# Nanobody variants at the surface of CutA

The target is the bacterial divalent-cation tolerance protein CutA.

Target sequence: MQEEPVGHVVSGETPSLEAAQVVLVYVTAPTPDEGERMAQRLVEERLAACVNVVGGVASFYWWEGLVQREGEVLLLVKTRAAVLERLVARVRELSSYEVPASSALPVVGGNPEYLRWVVREVRA

Starting nanobody, numbered sequentially along its chain: QLQLVESGGGLVQAGGSLRLSCTASGSVAAAGWFRQGPGKEREFVAEISWYIPFTYYVDSVKGRFTISRDNAKNTLYLQMNSLKSEDTAVYYCAATALDDDLNIYWGKGTRVTVSS

The predicted pose of the binder on its target:
Amino acid sequence: MQEEPVGHVVSGETPSLEAAQVVLVYVTAPTPDEGERMAQRLVEERLAACVNVVGGVASFYWWEGLVQREGEVLLLVKTRAAVLERLVARVRELSSYEVPASSALPVVGGNPEYLRWVVREVRA
Amino acid sequence: QLQLVESGGGLVQAGGSLRLSCTASGSVAAAGWFRQGPGKEREFVAEISWYIPFTYYVDSVKGRFTISRDNAKNTLYLQMNSLKSEDTAVYYCAATALDDDLNIYWGKGTRVTVSS
Repeated sequence: MQEEPVGHVVSGETPSLEAAQVVLVYVTAPTPDEGERMAQRLVEERLAACVNVVGGVASFYWWEGLVQREGEVLLLVKTRAAVLERLVARVRELSSYEVPASSALPVVGGNPEYLRWVVREVRA
Repeated sequence: QLQLVESGGGLVQAGGSLRLSCTASGSVAAAGWFRQGPGKEREFVAEISWYIPFTYYVDSVKGRFTISRDNAKNTLYLQMNSLKSEDTAVYYCAATALDDDLNIYWGKGTRVTVSS
């Protein structure tokens, strides 16, 4: 399949429309086992194209006048903006946390083949 | 198939303003404006996500142009203020469809001419 000569976008210098529909969602879980189960379910359900599970996270925050330290795992969820509300709701259902972290970050650019793959794998 | 129809182009004096519109025929995932000036390749101007509050602009238009959307009307806008002669171009609306076909759809373009 060849692109038409007219209408080419200058690649590599600007964000792409593929990137504008992709988000990276920051999610935490209390244990590696829970994080991996969540990751598997999100991918199986087509709410995410890919989830990285990263161990060794230490979280520091104020609670009741003291700085707490909590060990966690981090999930980096690659998904589409169109399913973000569904993804956040599903994380709440799967998490043992009462108020699980789910924070979306926009993707401003990247490898277009990768970004198109993300769009293809997520069921909107 | 997603069809895009632009309007709002015209002749304007430097320092003036124009508002471009683009109406889409189906569900949009992301959209943007591109332009092609005389003797130049098509270049990115601005883009917007249809579902989250994310916009992005090329540096040369920041502070002067504003991209926006009206989801109820399925319409994309570009408000162009403080226009300069180098903004003269055919402006194209572009969008991706929500239905996973991975194609970028293009309008036919609307001409903007900025006179000095």

All structures and changes in binding described here are computed predictions, not measurements.

## The loops around target Ala20, Gln21 and Arg80

With Asp101Pro in its CDR3 loop, the binder is predicted to bind more avidly. Asp101 has no stable contact, whereas Pro101 rests against target Arg80 and Val119 and hydrogen-bonds through its backbone to target Gln21. Proline restricts the backbone and may favor a loop shape that suits this surface. The candidate becomes the current lead.

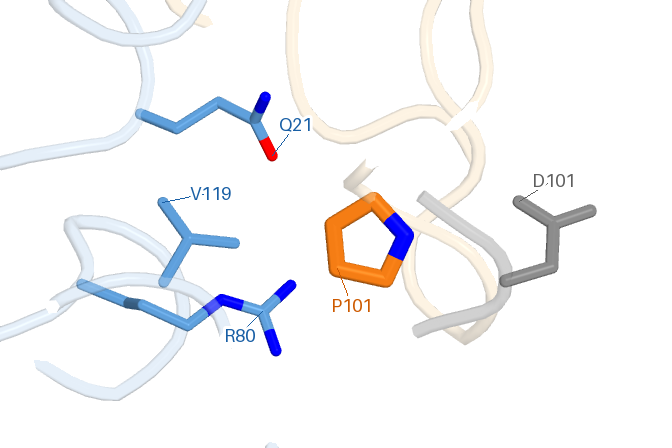
Asp101Pro beside target Gln21, Arg80 and Val119, with the old binder overlaid on the new pose (old side chain gray, new orange, target residues blue). Only one of the repeated predictions is pictured each time, with dashes for its possible hydrogen bonds; the discussion ignores those that don't recur across predictions.

Combining Ala30Val in CDR1 with Ser49Tyr in CDR2 yields a binder expected to grip far less firmly than the current lead. Ala30 lies against target Ala20 and Gln21, and Ser49 hydrogen-bonds to the backbone of that alanine. The candidate cannot be placed reliably, perhaps because the larger side chains lack room beside this helix.

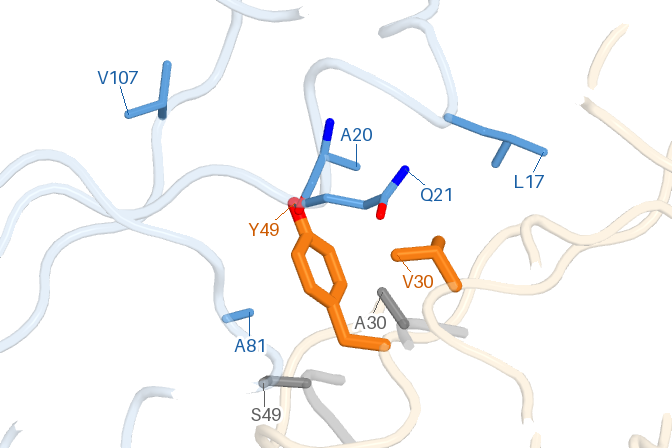
Ala30Val and Ser49Tyr with target Leu17, Ala20, Gln21, Ala81 and Val107.

For Tyr56Ile with Leu102Val, the computed verdict is roughly neutral, and the current lead stays. Position 56 only grazes the target with either side chain. Val102 still meets the target's helical Arg116 and Arg120 but no longer reaches its Val119. A new hydrogen bond from binder Glu47 to the target Ala20 backbone may offset the packing lost here and elsewhere.

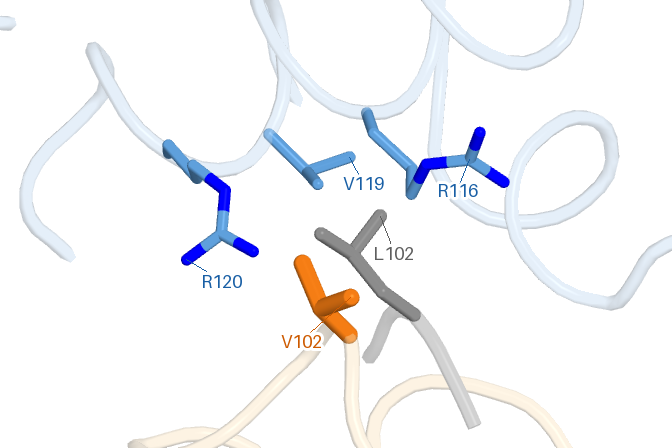
Leu102Val with target Arg116, Val119 and Arg120.

With Gly32Trp and Ile48Met, the binder is predicted to bind far less avidly. The original residues just brush target Leu17 and Ala20, respectively, and no dependable pose emerges for their replacements. Tryptophan may overfill the space around the glycine, although the two changes cannot be separated.

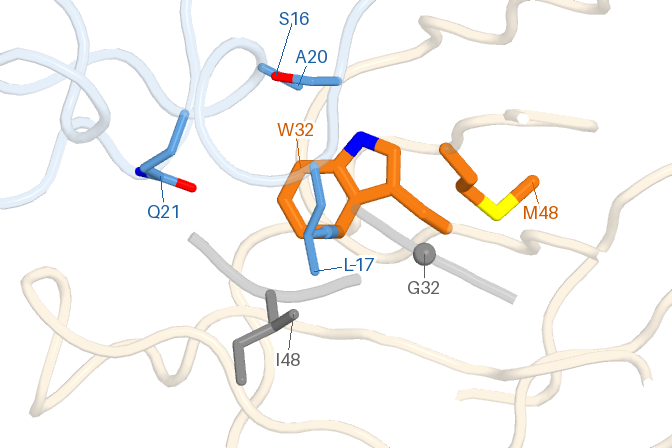
Gly32Trp and Ile48Met with target Ser16, Leu17, Ala20 and Gln21.

Ala29Glu in CDR1 and Thr96Val in CDR3 yield a binder modelled to grip more firmly than the current lead. Glu29 keeps the alanine's contact with target Gln21, reaches target Ala82 and forms a salt bridge with target Arg80. Val96 stays against target Gln21 but gives up the threonine's hydrogen bond to it, along with contact with target Leu17. The charge pair is a plausible source of the gain, though it is not isolated here. Both changes are carried forward.

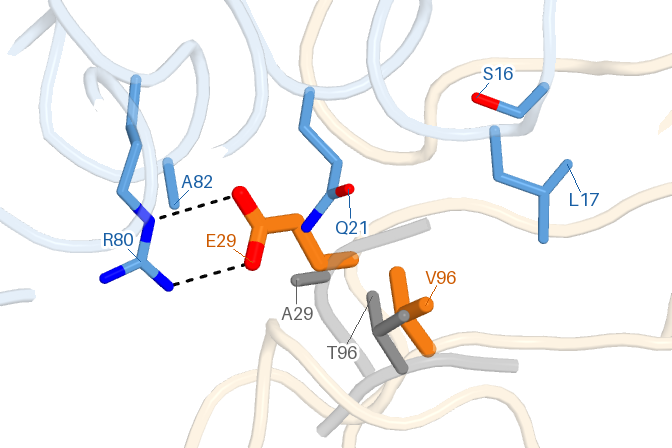
Ala29Glu and Thr96Val with target Leu17, Gln21, Arg80 and Ala82.

The candidate carrying Glu29Arg and Pro101Tyr is computed to be strongly destabilizing for binding. Both original residues contact target Gln21 and Arg80, and the candidate has no trustworthy pose. Arginine would bring a positive charge toward target Arg80, while tyrosine adds bulk and removes proline's constraint; either could be responsible.

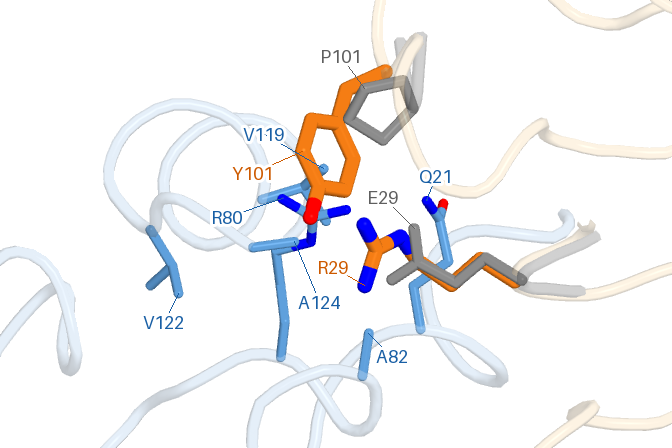
Glu29Arg and Pro101Tyr, overlaid on the earlier pose, with target Gln21, Arg80, Ala82 and Val119.

## CDR2 and its neighbors along the target helix and strands

With Ile48Tyr and Ser49Thr, the binder is expected to bind far less avidly. Ile48 scarcely meets target Ala20, but Ser49 both nestles against it and hydrogen-bonds to its backbone. Although threonine retains a hydroxyl, no reliable pose is found. Its extra methyl group or the neighboring tyrosine may disturb the fit.

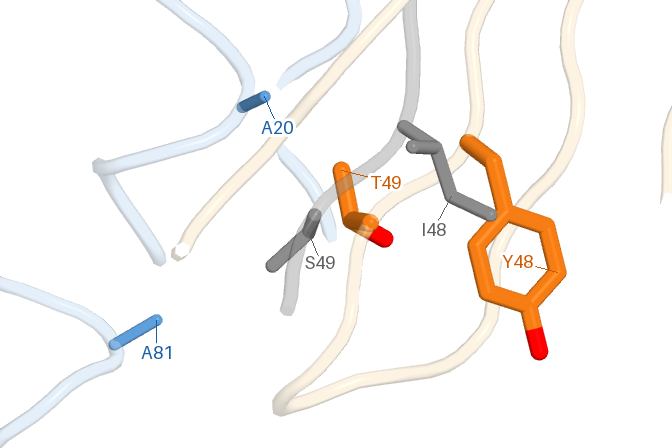
Ile48Tyr and Ser49Thr with target Ala20 and Ala81.

Ser49Trp with the reversion Val96Thr yields a much weaker predicted grip than the current lead has. Thr96 recovers its hydrogen bond to target Gln21. Trp49 spreads over target Ala19, Ala20, Val22, Pro106 and Val107 but loses the serine's hydrogen bond. The binder moves and its Ile52 and Phe54 lose contacts, suggesting that the large ring acts as a wedge.

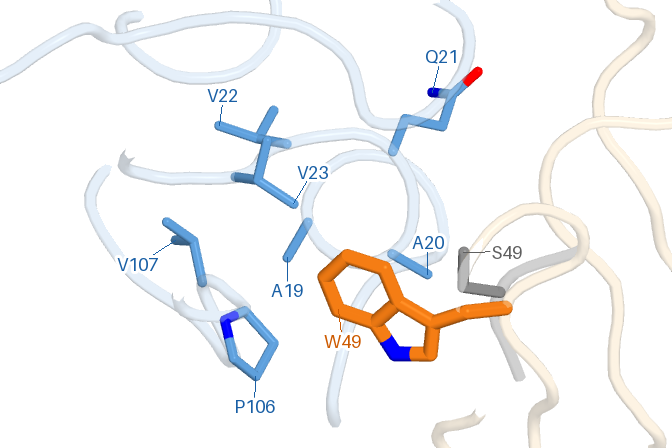
Ser49Trp with target Ala19, Ala20, Val22, Pro106 and Val107.

For Ile52Phe with Ala95Val, the computed verdict is a large loss of binding. Position 52 keeps target Val23 but exchanges target Ala81 for Leu84, while position 95, at the base of CDR3, loses a glancing contact with target Leu17. The binder repositions and Ser49 loses its hydrogen bond, possibly because the added bulk does not fit the original arrangement.

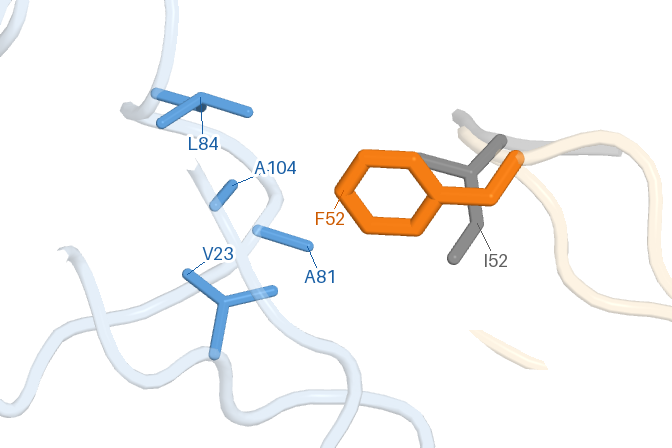
Ile52Phe with target Val23, Ala81, Leu84 and Ala104, the old binder overlaid on the new pose.

With Ser49Val alone, the binder is predicted to bind far less avidly. Valine still touches target Ala20 but has no hydroxyl to bond to its backbone, and in the altered pose binder Phe54 leaves target Ala19 and Ala20. This single change shows that the serine matters, probably through both its hydrogen bond and its small size.

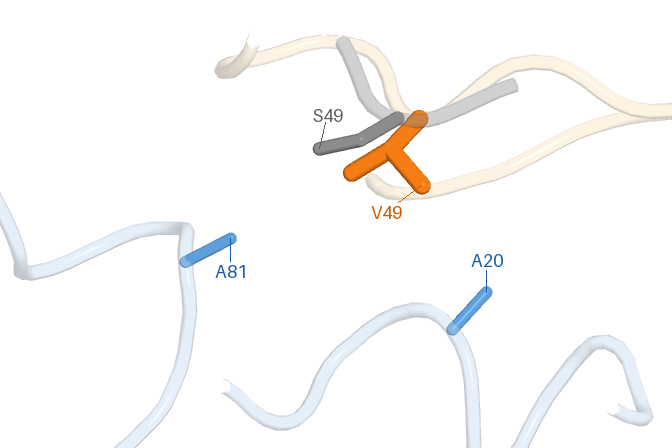
Ser49Val with target Ala20 and Ala81.

Glu29Gly yields a binder expected to grip far less firmly than the current lead. Glycine forfeits the salt bridge to target Arg80 and the contact with target Ala82, and hardly reaches target Gln21. The binder shifts, and its Ser49 and Phe54 lose packing. Glutamate thus appears to anchor the pose, although glycine's flexibility may add to the loss.

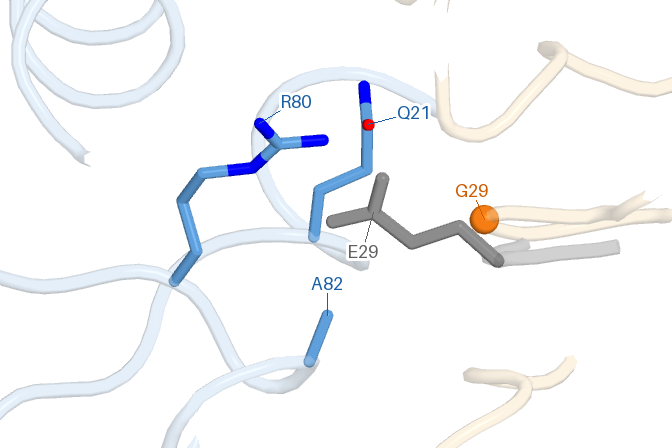
Glu29Gly with target Gln21, Arg80 and Ala82.

The pairing of Phe54Tyr in CDR2 with Tyr105Met at the end of CDR3 is computed to be stabilizing for binding. Tyr54 covers target Ala19, Ala20, Pro106 and Val108 as phenylalanine does, but drops target Val107. Position 105 makes no lasting contact in either form, so the contacts do not explain the gain. Both changes enter the current lead.

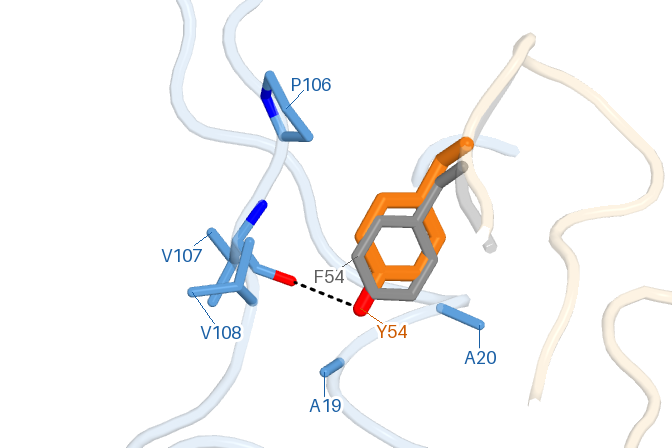
Phe54Tyr with target Ala19, Ala20, Pro106, Val107 and Val108.

With Ile48Asp and Tyr56Trp, the binder is predicted to bind far less avidly. Trp56 turns a marginal contact with target Val108 into close packing, while Asp48 loses the isoleucine's faint contact with target Ala20. The pose changes, pulling binder Ala30 and Tyr54 off that alanine. A charge in place of hydrophobic Ile48 may unsettle the base of CDR2, or the larger ring may displace the loop.

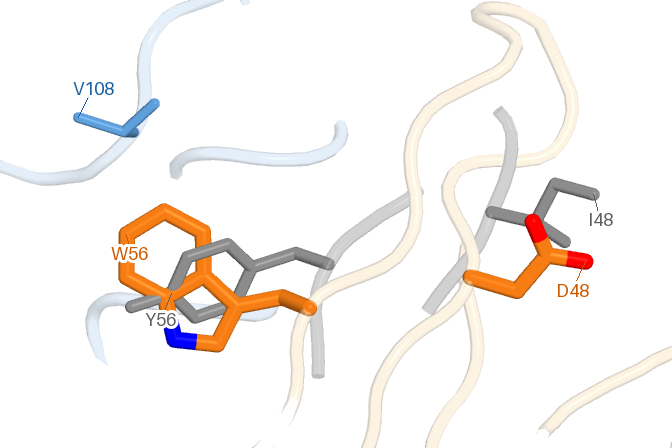
Ile48Asp and Tyr56Trp with target Val108.

## The surface around target Leu17 and the flanking loops

Gly32Met yields a binder modelled to grip less firmly than the current lead. Methionine settles against target Leu17, which glycine only skims, but the binder moves. Its Ala30 and Glu47 lose target Ala20, and its Tyr54 loses target Pro106. Together with the earlier tryptophan candidate, this suggests little room at position 32.

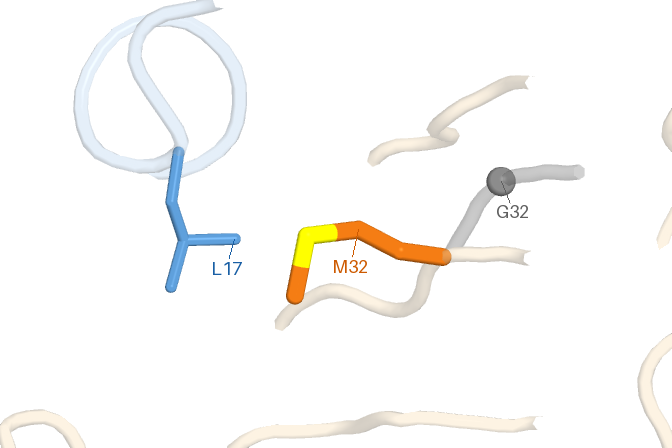
Gly32Met with target Leu17.

For Val96Leu with Leu98Tyr in CDR3, the predicted verdict is destabilizing for binding. Both positions keep their contacts, and Leu96 adds target Leu17 while Tyr98 adds target Ala82. However, binder Glu47 parts from target Ala20 and binder Tyr54 from target Ala19. The larger side chains may gain packing at the expense of the fit along the helix.

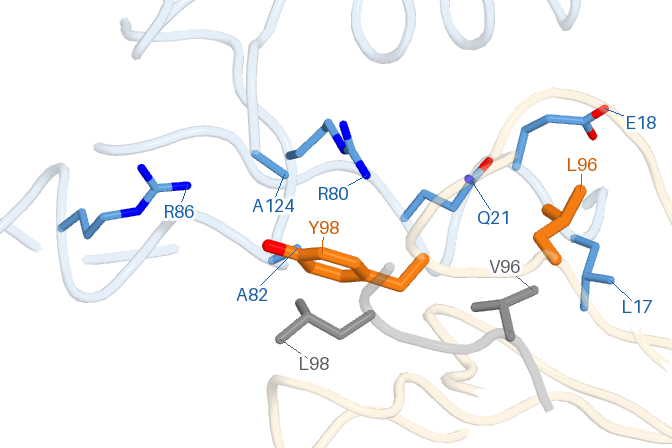
Val96Leu and Leu98Tyr with target Leu17, Gln21, Arg80, Ala82 and Ala124.

With Pro101Asp and Ile104Val, the binder is expected to bind less avidly. Here Asp101 retains the proline's contacts and adds a salt bridge to target Arg80, but the backbone of binder Leu98 loses its hydrogen bond to that arginine. The shorter Val104 leaves target Pro15 and Ser16 and only brushes target Leu17. These losses apparently outweigh the new charge pair.

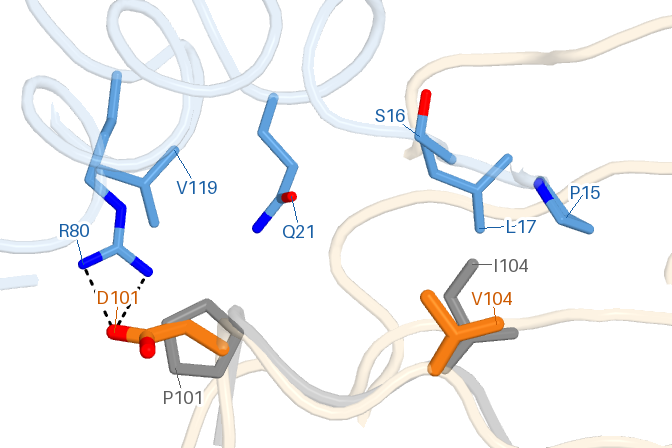
Pro101Asp and Ile104Val with target Pro15, Ser16, Leu17, Gln21, Arg80 and Val119.

Glu47Val with Pro101Asp yields a far weaker computed grip than the current lead has. Position 47, just before CDR2, trades target Ala20 for Leu17, and Asp101 now holds none of the proline's contacts. The displaced binder also loses the Ser49 hydrogen bond. Aspartate seems to hold CDR3 in place less dependably than proline, although Val47 may share the responsibility.

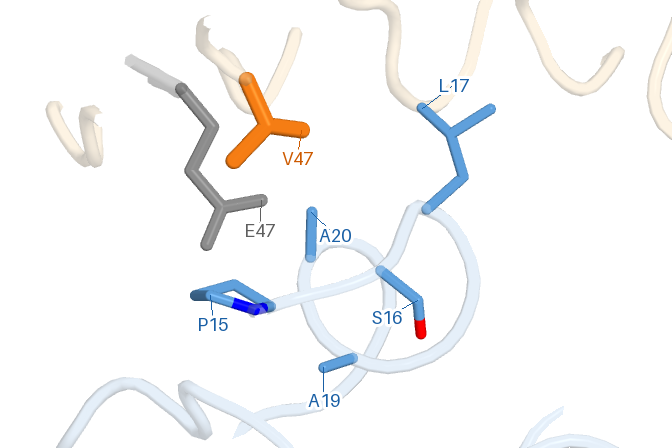
Glu47Val with target Pro15, Ser16, Leu17, Ala19 and Ala20.

The combination of Ser49Phe and Tyr54His is predicted to be strongly destabilizing for binding. Phe49 touches target Ala20 and Pro106 but cannot make the serine's hydrogen bond. In the rearranged complex, the smaller, more polar His54 keeps only target Pro106, and binder Ile52 leaves target Ala81. The result is consistent with every other replacement of Ser49, so the histidine's share is uncertain.

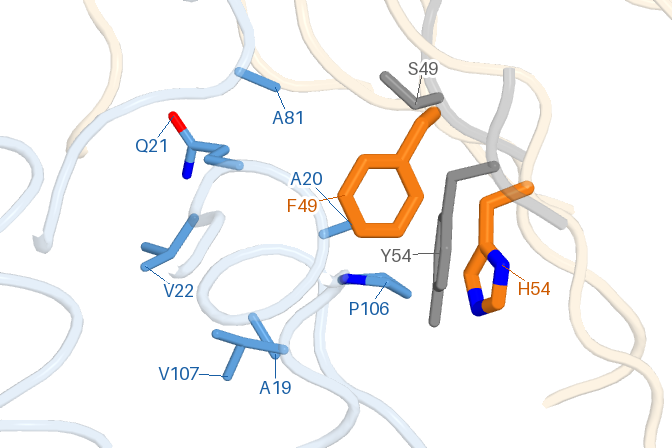
Ser49Phe and Tyr54His with target Ala19, Ala20, Ala81, Pro106 and Val107.

## The interface as a whole

The best design of the series carries Ala29Glu, Phe54Tyr, Thr96Val, Asp101Pro and Tyr105Met. Its predicted binding is far better than that of the starting nanobody, and its interface is modelled with confidence.

Final sequence: QLQLVESGGGLVQAGGSLRLSCTASGSVEAAGWFRQGPGKEREFVAEISWYIPYTYYVDSVKGRFTISRDNAKNTLYLQMNSLKSEDTAVYYCAAVALDDPLNIMWGKGTRVTVSS

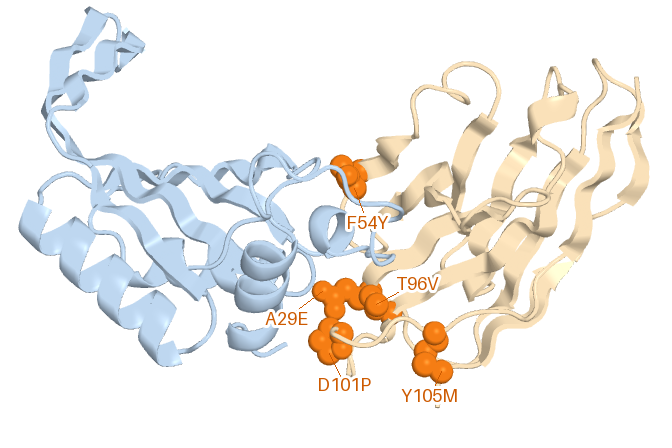
The whole final complex, with the target pale blue, the binder pale orange and side chains that differ from the start as orange spheres.

The predictions favor a binder that fits closely around target Ala20, Gln21 and Arg80. At binder position 49 they prefer serine, which is small and bonds to the target backbone. At 29 they prefer glutamate, paired with target Arg80, and at 101 proline, lying against target Arg80 and Val119 while its backbone bonds to target Gln21.

Largely hydrophobic contacts surround this core. Binder Tyr51 and Ile52 meet target Ala81, and an aromatic ring at 54 spans target Ala19, Ala20, Pro106 and Val108. In CDR3, Ile104 covers target Pro15 and Ser16, and the Leu98 backbone bonds to target Arg80. Positions 56 and 102 tolerate isoleucine and valine, at least together.

The predictions disfavor replacing Ser49, removing the acidic side chain at 29 and adding bulk at 32. Paired changes also argue, less directly, against replacing Ile48 or Pro101 and against enlarging positions 30, 52, 95, 96 and 98. Extra packing tends to lower predicted binding when it draws the rest of the binder away from the target helix at Ala19 and Ala20.